Mutating an antibody Fv against a phage tail assembly chaperone-like protein

The target was a phage tail assembly chaperone-like domain-containing protein from Gammaproteobacteria.

Target sequence, possibly a single domain: MTVYQTEEMIVQSKWGDVRYARAILLKQADEMVNIANDKGEDSALFRQYRQSLRDIPQTYDNPDDIIWPAKPTL

Starting Fv, with heavy (HC) and light (LC) chains each numbered sequentially: VH: QVQLVQSGAEVQKPGASVKVSCKASGYPISDSPINWVRQATGQGLEWMGWMNLKWGLTGYAQKFQGRVTLTRNTSISTAYMELTSLRSEDTAVYYCATFGKYGGEYLGYFAYWGQGTLVTVSS VL: DIQLTQSPSSLSASVGDSVTITCRASQGIGNDLAWYQQRPGKVPEVLIYAASTLQSGVPSRFSGSGSGTDFTLTISSLQPEDVATYYCQKEDYGIITFGQGTRLEIK

The predicted pose of the binder on its target:
Amino acid sequence: MTVYQTEEMIVQSKWGDVRYARAILLKQADEMVNIANDKGEDSALFRQYRQSLRDIPQTYDNPDDIIWPAKPTL
Amino acid sequence: QVQLVQSGAEVQKPGASVKVSCKASGYPISDSPINWVRQATGQGLEWMGWMNLKWGLTGYAQKFQGRVTLTRNTSISTAYMELTSLRSEDTAVYYCATFGKYGGEYLGYFAYWGQGTLVTVSS
Amino acid sequence: DIQLTQSPSSLSASVGDSVTITCRASQGIGNDLAWYQQRPGKVPEVLIYAASTLQSGVPSRFSGSGSGTDFTLTISSLQPEDVATYYCQKEDYGIITFGQGTRLEIK
């Protein structure tokens, strides 16, 4: 019996790829915010980046359309 | 069936650079992150970094930050690892590897490994 | 960063023996740990993931246990083909950590 993939299974797998990358970037964004706060510097750009990452699942229906926010420089 | 095929062995002098390729093929995990792991002769496994082939997103081990650069050519499903300012202690087998996946989620372990590329750094 | 420390660094045992290899994490990692076998001249291969889940095709004489900081790989009824170096491994938000390895020899 040949195993076939539905369109739903393909989309779910693509969202898995997104969730993996997003989790890594969110962890890095948390660290950027912490570093800025520890130095007494403005963390607003890092917080905006973090929020853009948090919003990805609500902003996009199709994972192929995702435009990843640019990582701000410390 | 996922396959990772790496470029051939390299011999380099100290101070030079090396670029190792890893071509991914097979059924539909070509979008999975490609990780790089090295192993010096008789030594343990050492993670160097990862790169997402689809989006070009990267992460680097702190030890290699500044010396390793990961790039890609998506049209041929190939990831590249370049290591600069080579020293004799960089002599190792360099592997590319990718995670297993279950139910659309990565499992955090390497199910698929390239065959390894021996890089020898000697005077 | 999380460190993984394996014990022992090497061991020698006879065919039919039961051997135990440990991996200790520097901080709690739940059950997020994998074990690999690397036979001489071969690429590493996963044996166990999620601390205790056996990878498909791996003989049932391999088993894993533990959670938190202390993890164990057990090989029951040791076979000649089990000569290898064994590694534990954890993934943490894209960062990969390996234990230093345990070399198993058959005497």

All structures and binding effects described here were computed, and none was measured.

When HC L57R was introduced, the prediction was far looser binding. HC Leu57, in CDR-H2, had rested against target Leu25 and Trp68, and the variant could not be placed reliably. A charged side chain probably suited this hydrophobic patch poorly.

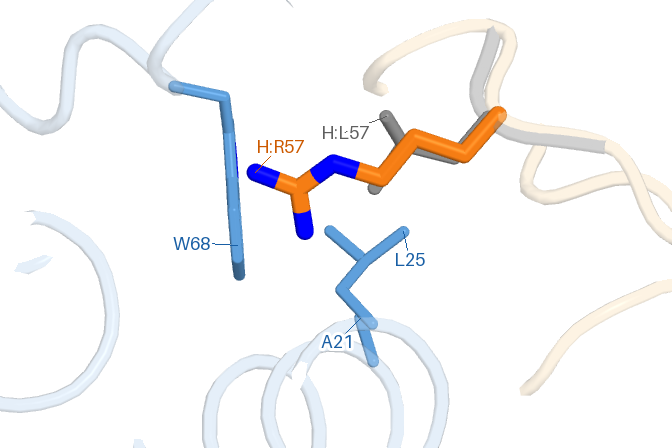
HC L57R overlaid on the earlier pose near target Ala21, Leu25 and Trp68, with the old side chain gray, the new one orange and target residues blue. These views use one predicted model apiece and draw its polar contacts as dashes; the discussion ignores those that don't recur across predictions.

Next came HC L57Q, and predicted affinity worsened sharply. Again no dependable pose emerged. Glutamine is polar but neutral, which suggested that losing the hydrophobic contact was costly even without an added charge.

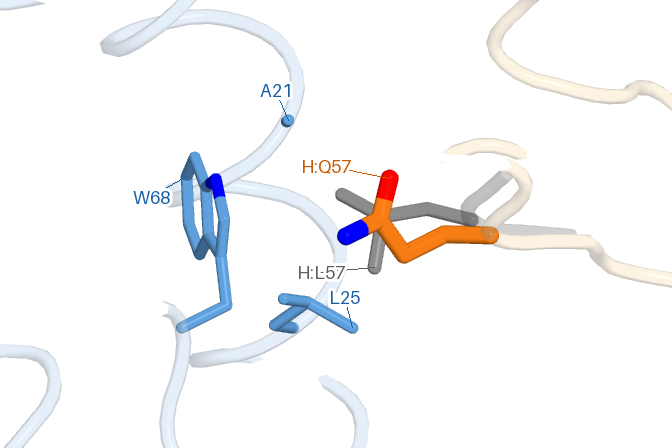
HC L57Q overlaid on the earlier pose near target Ala21, Leu25 and Trp68.

HC K101H pushed modelled binding steeply downward. In CDR-H3, HC Lys101 had formed a salt bridge with target Asp17 and hydrogen bonds to the side chain and backbone of target Ser13. The variant's placement was uncertain, but histidine, shorter and mostly uncharged, probably could not sustain that network.

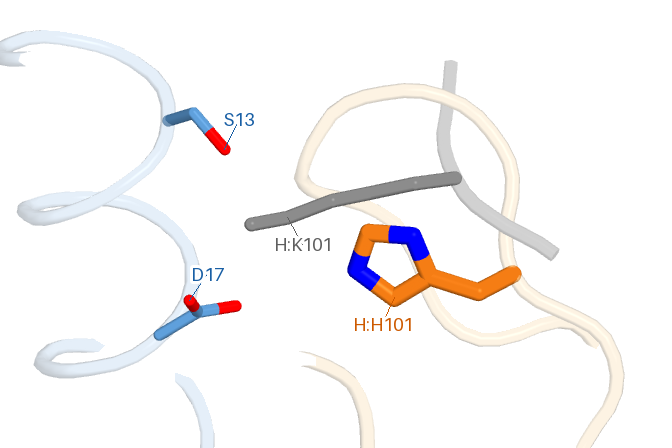
HC K101H beside target Ser13 and Asp17.

The pair HC Y106T/LC Y93V gave a tighter predicted binder than the starting design and became the incumbent. HC Thr106, in CDR-H3, kept the tyrosine's hydrogen bond to target Asp17 and its contact with target Tyr20, but no longer packed against Asp17. In CDR-L3, LC Val93 lay against target Ile24 and Lys27, where tyrosine had met Ala23 and Lys27.

Nearby, HC Ser32 gained a hydrogen bond to target Asp17, LC Glu91 gained packing against target Tyr20, and HC Asp31 no longer sat close to the like-charged target Asp17. The smaller side chains may have let the loops settle better, though this variant could not separate their contributions.

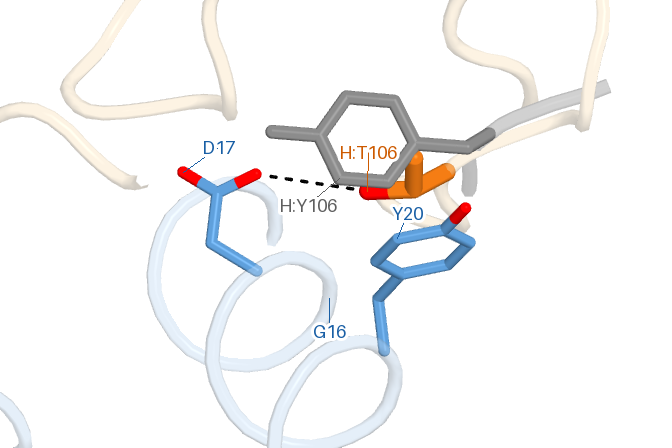
HC Y106T with target Gly16, Asp17 and Tyr20.

Following HC S32K/W55F, computed binding was greatly reduced. HC Ser32, in CDR-H1, had bonded to target Asp17, while HC Trp55, in CDR-H2, had covered target Asp17, Val18 and Trp68. With two mutations and no trustworthy pose, the loss could not be assigned to either.

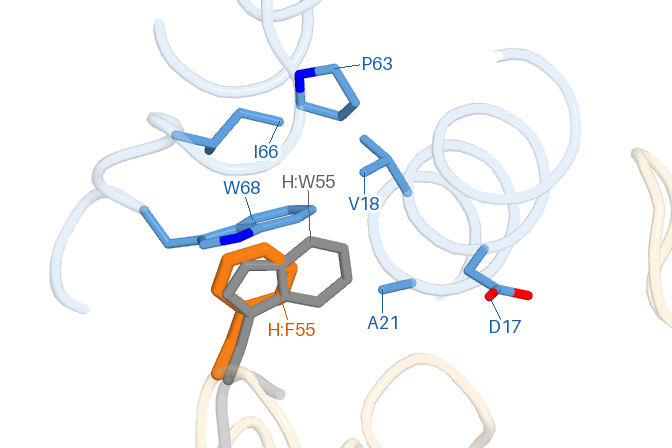
HC W55F among target Asp17, Val18, Pro63 and Trp68.

Introducing HC S32N alone led to much looser predicted binding. The larger asparagine may have disturbed the serine's hydrogen bond to target Asp17 in this particular incumbent, but the model was too uncertain to show it.

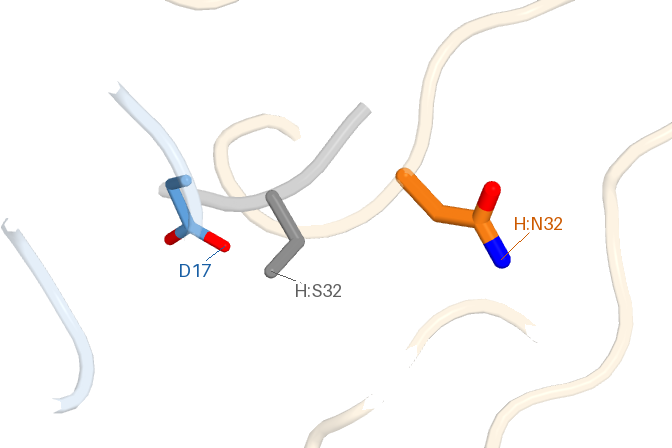
HC S32N next to target Asp17.

For HC W55I, expected affinity worsened. Isoleucine kept the contact with target Trp68 but lost those with Asp17 and Val18, and HC Leu57 also lost its contact with target Trp68. The broad tryptophan ring apparently spanned a surface that a small branched side chain could not.

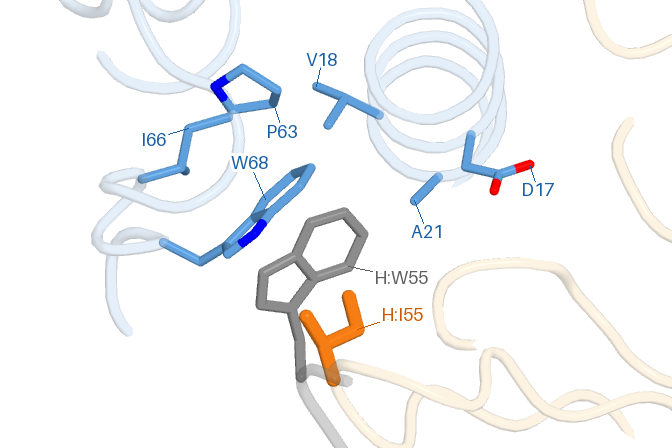
HC W55I among target Asp17, Val18, Pro63 and Trp68.

HC K54H moved predicted binding upward and was carried forward. In CDR-H2, the lysine's salt bridge with target Asp64 gave way to a hydrogen bond and packing against the same residue. Its neighbor, HC Trp55, gained packing and a backbone hydrogen bond with target Pro63. A closer fit of the loop seemed to outweigh the lost charge pair, which often contributes little when exposed to water.

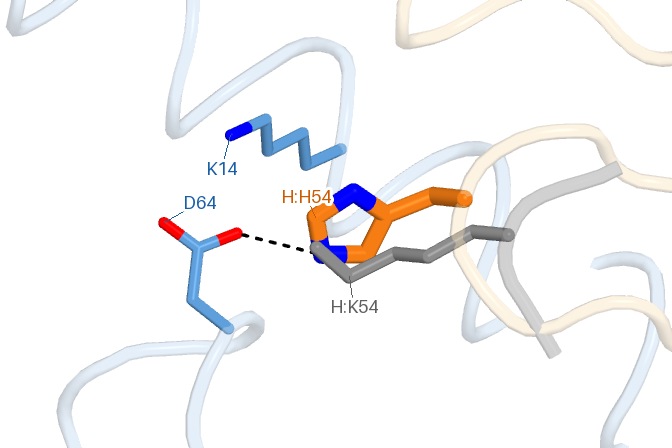
HC K54H near target Lys14 and Asp64.

The variant HC S32K/LC G94I was modelled as a far looser binder than the incumbent. The backbone of HC Ser32 had been hydrogen-bonded to target Asp17, and LC Gly94, in CDR-L3, had only grazed target Tyr20 and Ile24. Isoleucine may have crowded that spot, but no reliable pose was found, and either mutation could have been responsible.

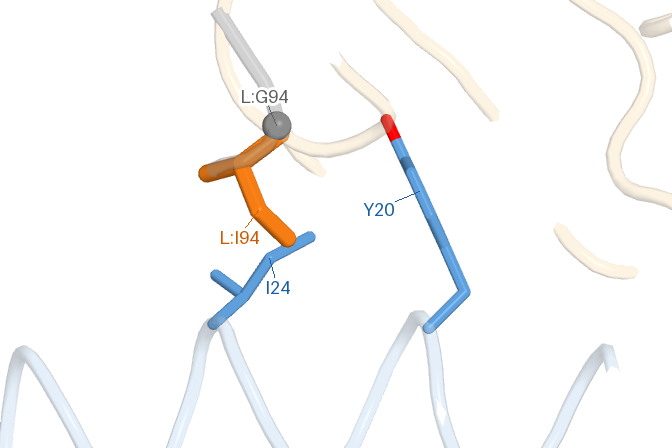
LC G94I overlaid on the earlier pose near target Tyr20 and Ile24.

After HC G108N, predicted binding was reduced. Neither residue at this CDR-H3 position touched the target consistently, and HC Thr106 even gained a hydrogen bond to the backbone of target Asp17. The contacts did not explain the loss, though the loop may have needed glycine's flexibility.

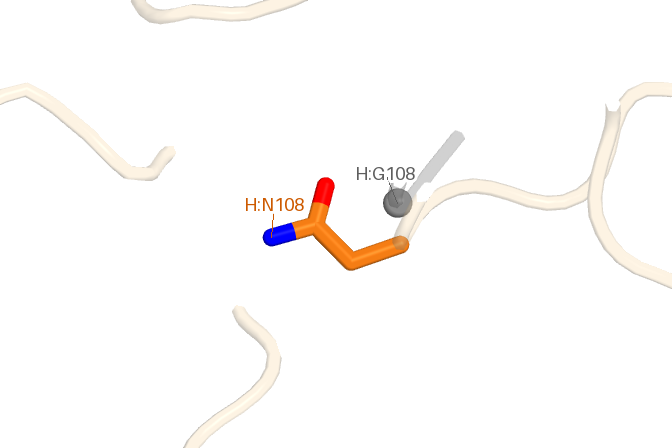
HC G108N, with no target residue close enough to draw.

With HC P33F introduced, the model showed tighter binding, and the variant became the incumbent. In CDR-H1, proline had merely brushed target Asp17, whereas phenylalanine packed against Asp17, Tyr20 and Ala21 along the target helix. HC Thr106 gained a hydrogen bond to the backbone of target Asp17, while the HC Gly103 backbone lost one to target Gln12. The ring plausibly filled space that proline had left empty.

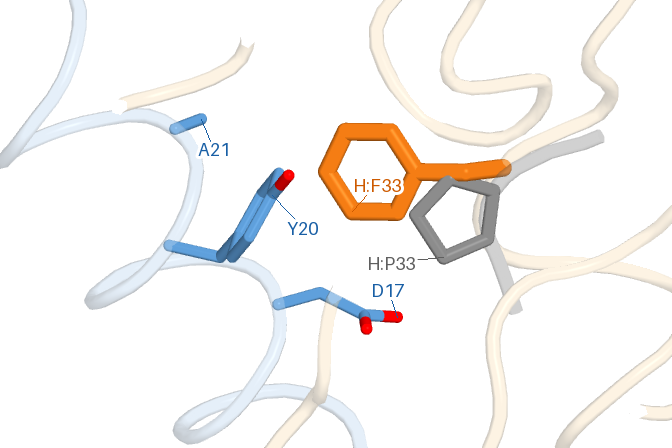
HC P33F with target Asp17, Tyr20 and Ala21.

Next was HC F33R/LC V93I, for which computed affinity fell heavily. HC Phe33 had covered target Asp17, Tyr20 and Ala21, and LC Val93 had met target Ile24 and Lys27. The variant had no credible placement. Trading a well-packed ring for a charge was the more drastic change chemically, but neither mutation was tested alone.

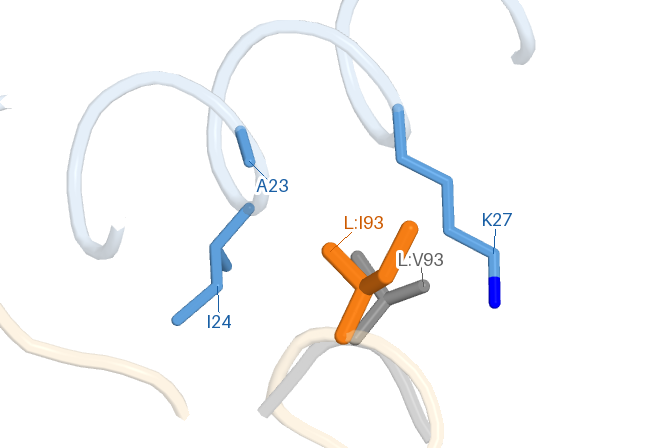
LC V93I with target Ala23, Ile24 and Lys27.

HC T58E left predicted binding about where it was, so the incumbent stayed. Neither threonine nor glutamate at this CDR-H2 position made lasting contact with the target, so the new charge presumably had little to act on.

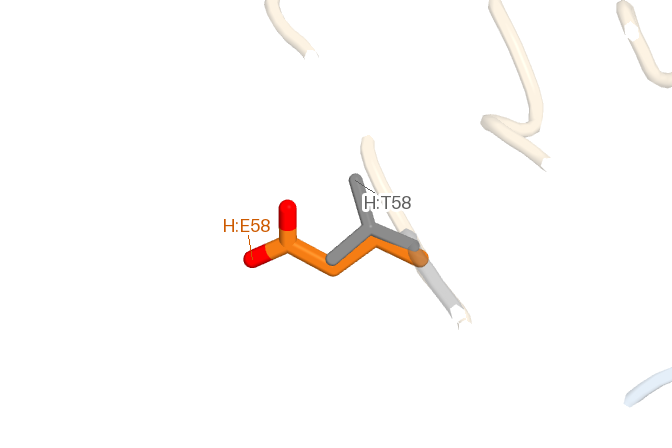
HC T58E, with no target residue near enough to show.

HC G26A produced about as tight a modelled binder as the incumbent and was not kept. This CDR-H1 position had no persistent target contact before or after, and the extra methyl group appeared to be tolerated.

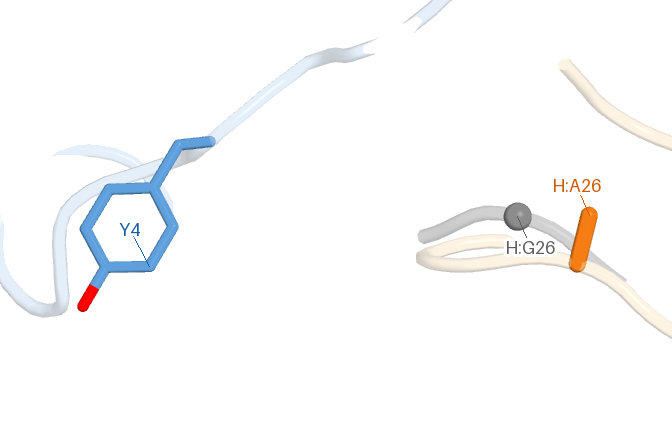
HC G26A with target Tyr4.

Following the reversion HC T106Y, expected binding was weakened. Tyrosine kept a hydrogen bond to target Asp17 and the contact with target Tyr20, and it regained packing against Asp17, but it lost threonine's bond to the Asp17 backbone. This isolated one half of the earlier double mutation and suggested that threonine's short reach placed its hydroxyl better against the helix.

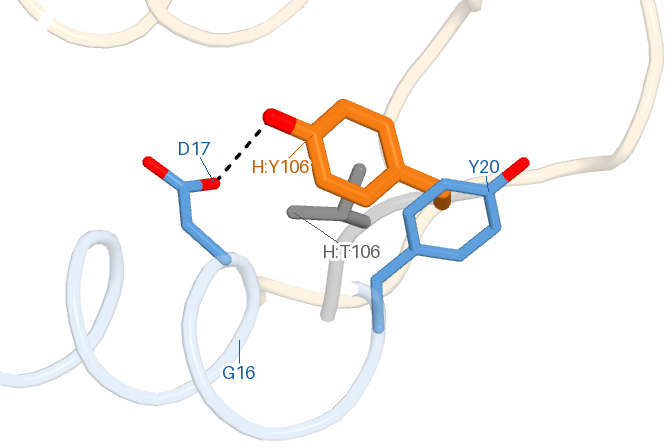
HC T106Y with target Gly16, Asp17 and Tyr20.

When HC S32R was introduced, predicted binding held roughly steady, and serine was retained. By now HC Ser32 only skimmed target Asp17, as did arginine. Bulk or charge alone therefore could not explain the earlier losses involving this position, which may have become more permissive as its surroundings changed.

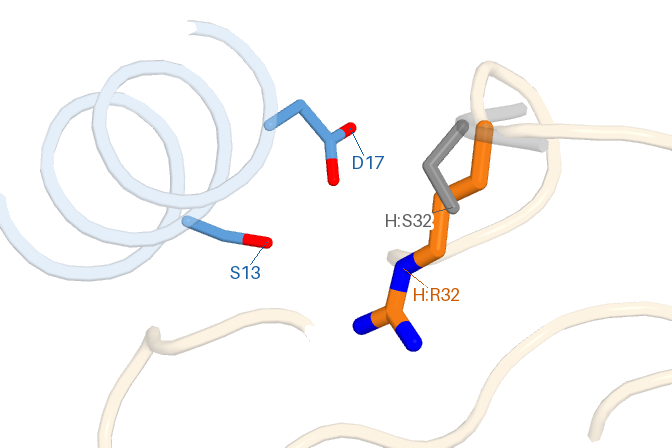
HC S32R near target Ser13 and Asp17.

For HC Y27M, computed affinity was essentially maintained, and the incumbent stood. Methionine gave up the CDR-H1 tyrosine's faint contacts with target Tyr4 and Gln5, while HC Ser32 regained a hydrogen bond to target Asp17. These changes were probably minor or offset each other.

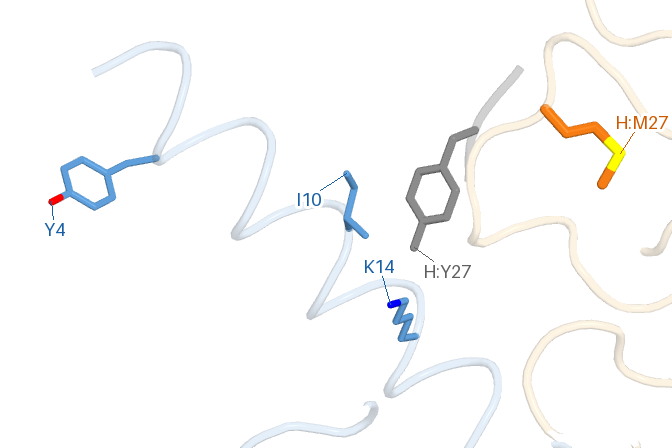
HC Y27M with target Tyr4, Ile10 and Lys14.

HC K101R made little difference to predicted binding and was not adopted. Arginine preserved the salt bridge with target Asp17 and the hydrogen bond to the backbone of target Ser13, while packing replaced the bond to the Ser13 side chain. Set beside the histidine result, this pointed to a need for a long, positively charged residue.

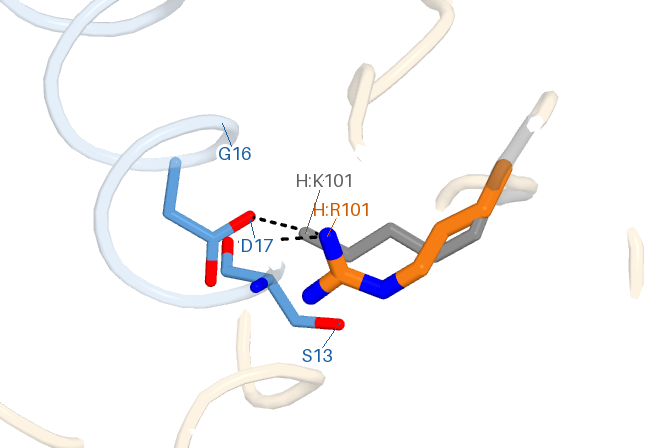
HC K101R with target Ser13, Gly16 and Asp17.

The best design overall carried HC P33F/K54H/Y106T and LC Y93V. It was predicted to bind far better than the starting Fv, with a confidently modelled interface.

Final sequence: VH: QVQLVQSGAEVQKPGASVKVSCKASGYPISDSFINWVRQATGQGLEWMGWMNLHWGLTGYAQKFQGRVTLTRNTSISTAYMELTSLRSEDTAVYYCATFGKYGGETLGYFAYWGQGTLVTVSS VL: DIQLTQSPSSLSASVGDSVTITCRASQGIGNDLAWYQQRPGKVPEVLIYAASTLQSGVPSRFSGSGSGTDFTLTISSLQPEDVATYYCQKEDVGIITFGQGTRLEIK

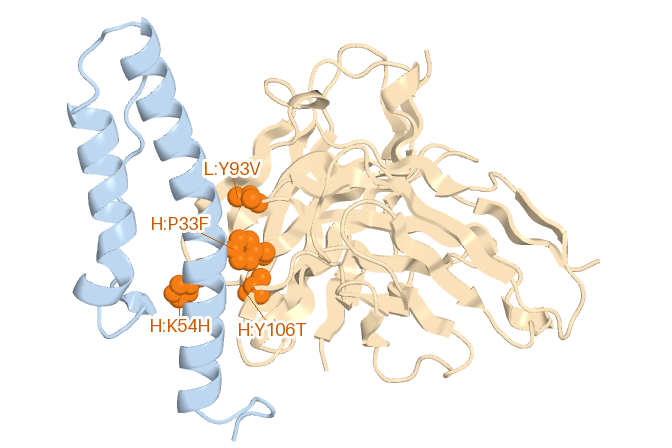
The final complex, with the target pale blue, the binder pale orange and the side chains that differ from the start as orange spheres.

The predictions favored a binder that covered the target helix from Asp17 to Lys27 with aromatic and aliphatic side chains. HC Phe33 and Phe99 met target Tyr20, while HC Trp50 and LC Val93 met target Ile24. The adjoining patch around target Trp68 favored a broad aromatic ring at HC 55 and a hydrophobic residue such as leucine at HC 57.

Among polar contacts, the predictions favored lysine or arginine at HC 101 and threonine at HC 106 for target Asp17, and histidine at HC 54 for target Asp64. HC Glu105 paired with target Arg19 and LC Glu91 bonded to target Tyr20, though neither was varied. The predictions argued against polar or charged residues at HC 57, shrinking HC Trp55, histidine at HC 101, tyrosine at HC 106, and asparagine at HC 32 or 108. Mutations at the peripheral HC positions 26, 27 and 58 offered no predicted gain.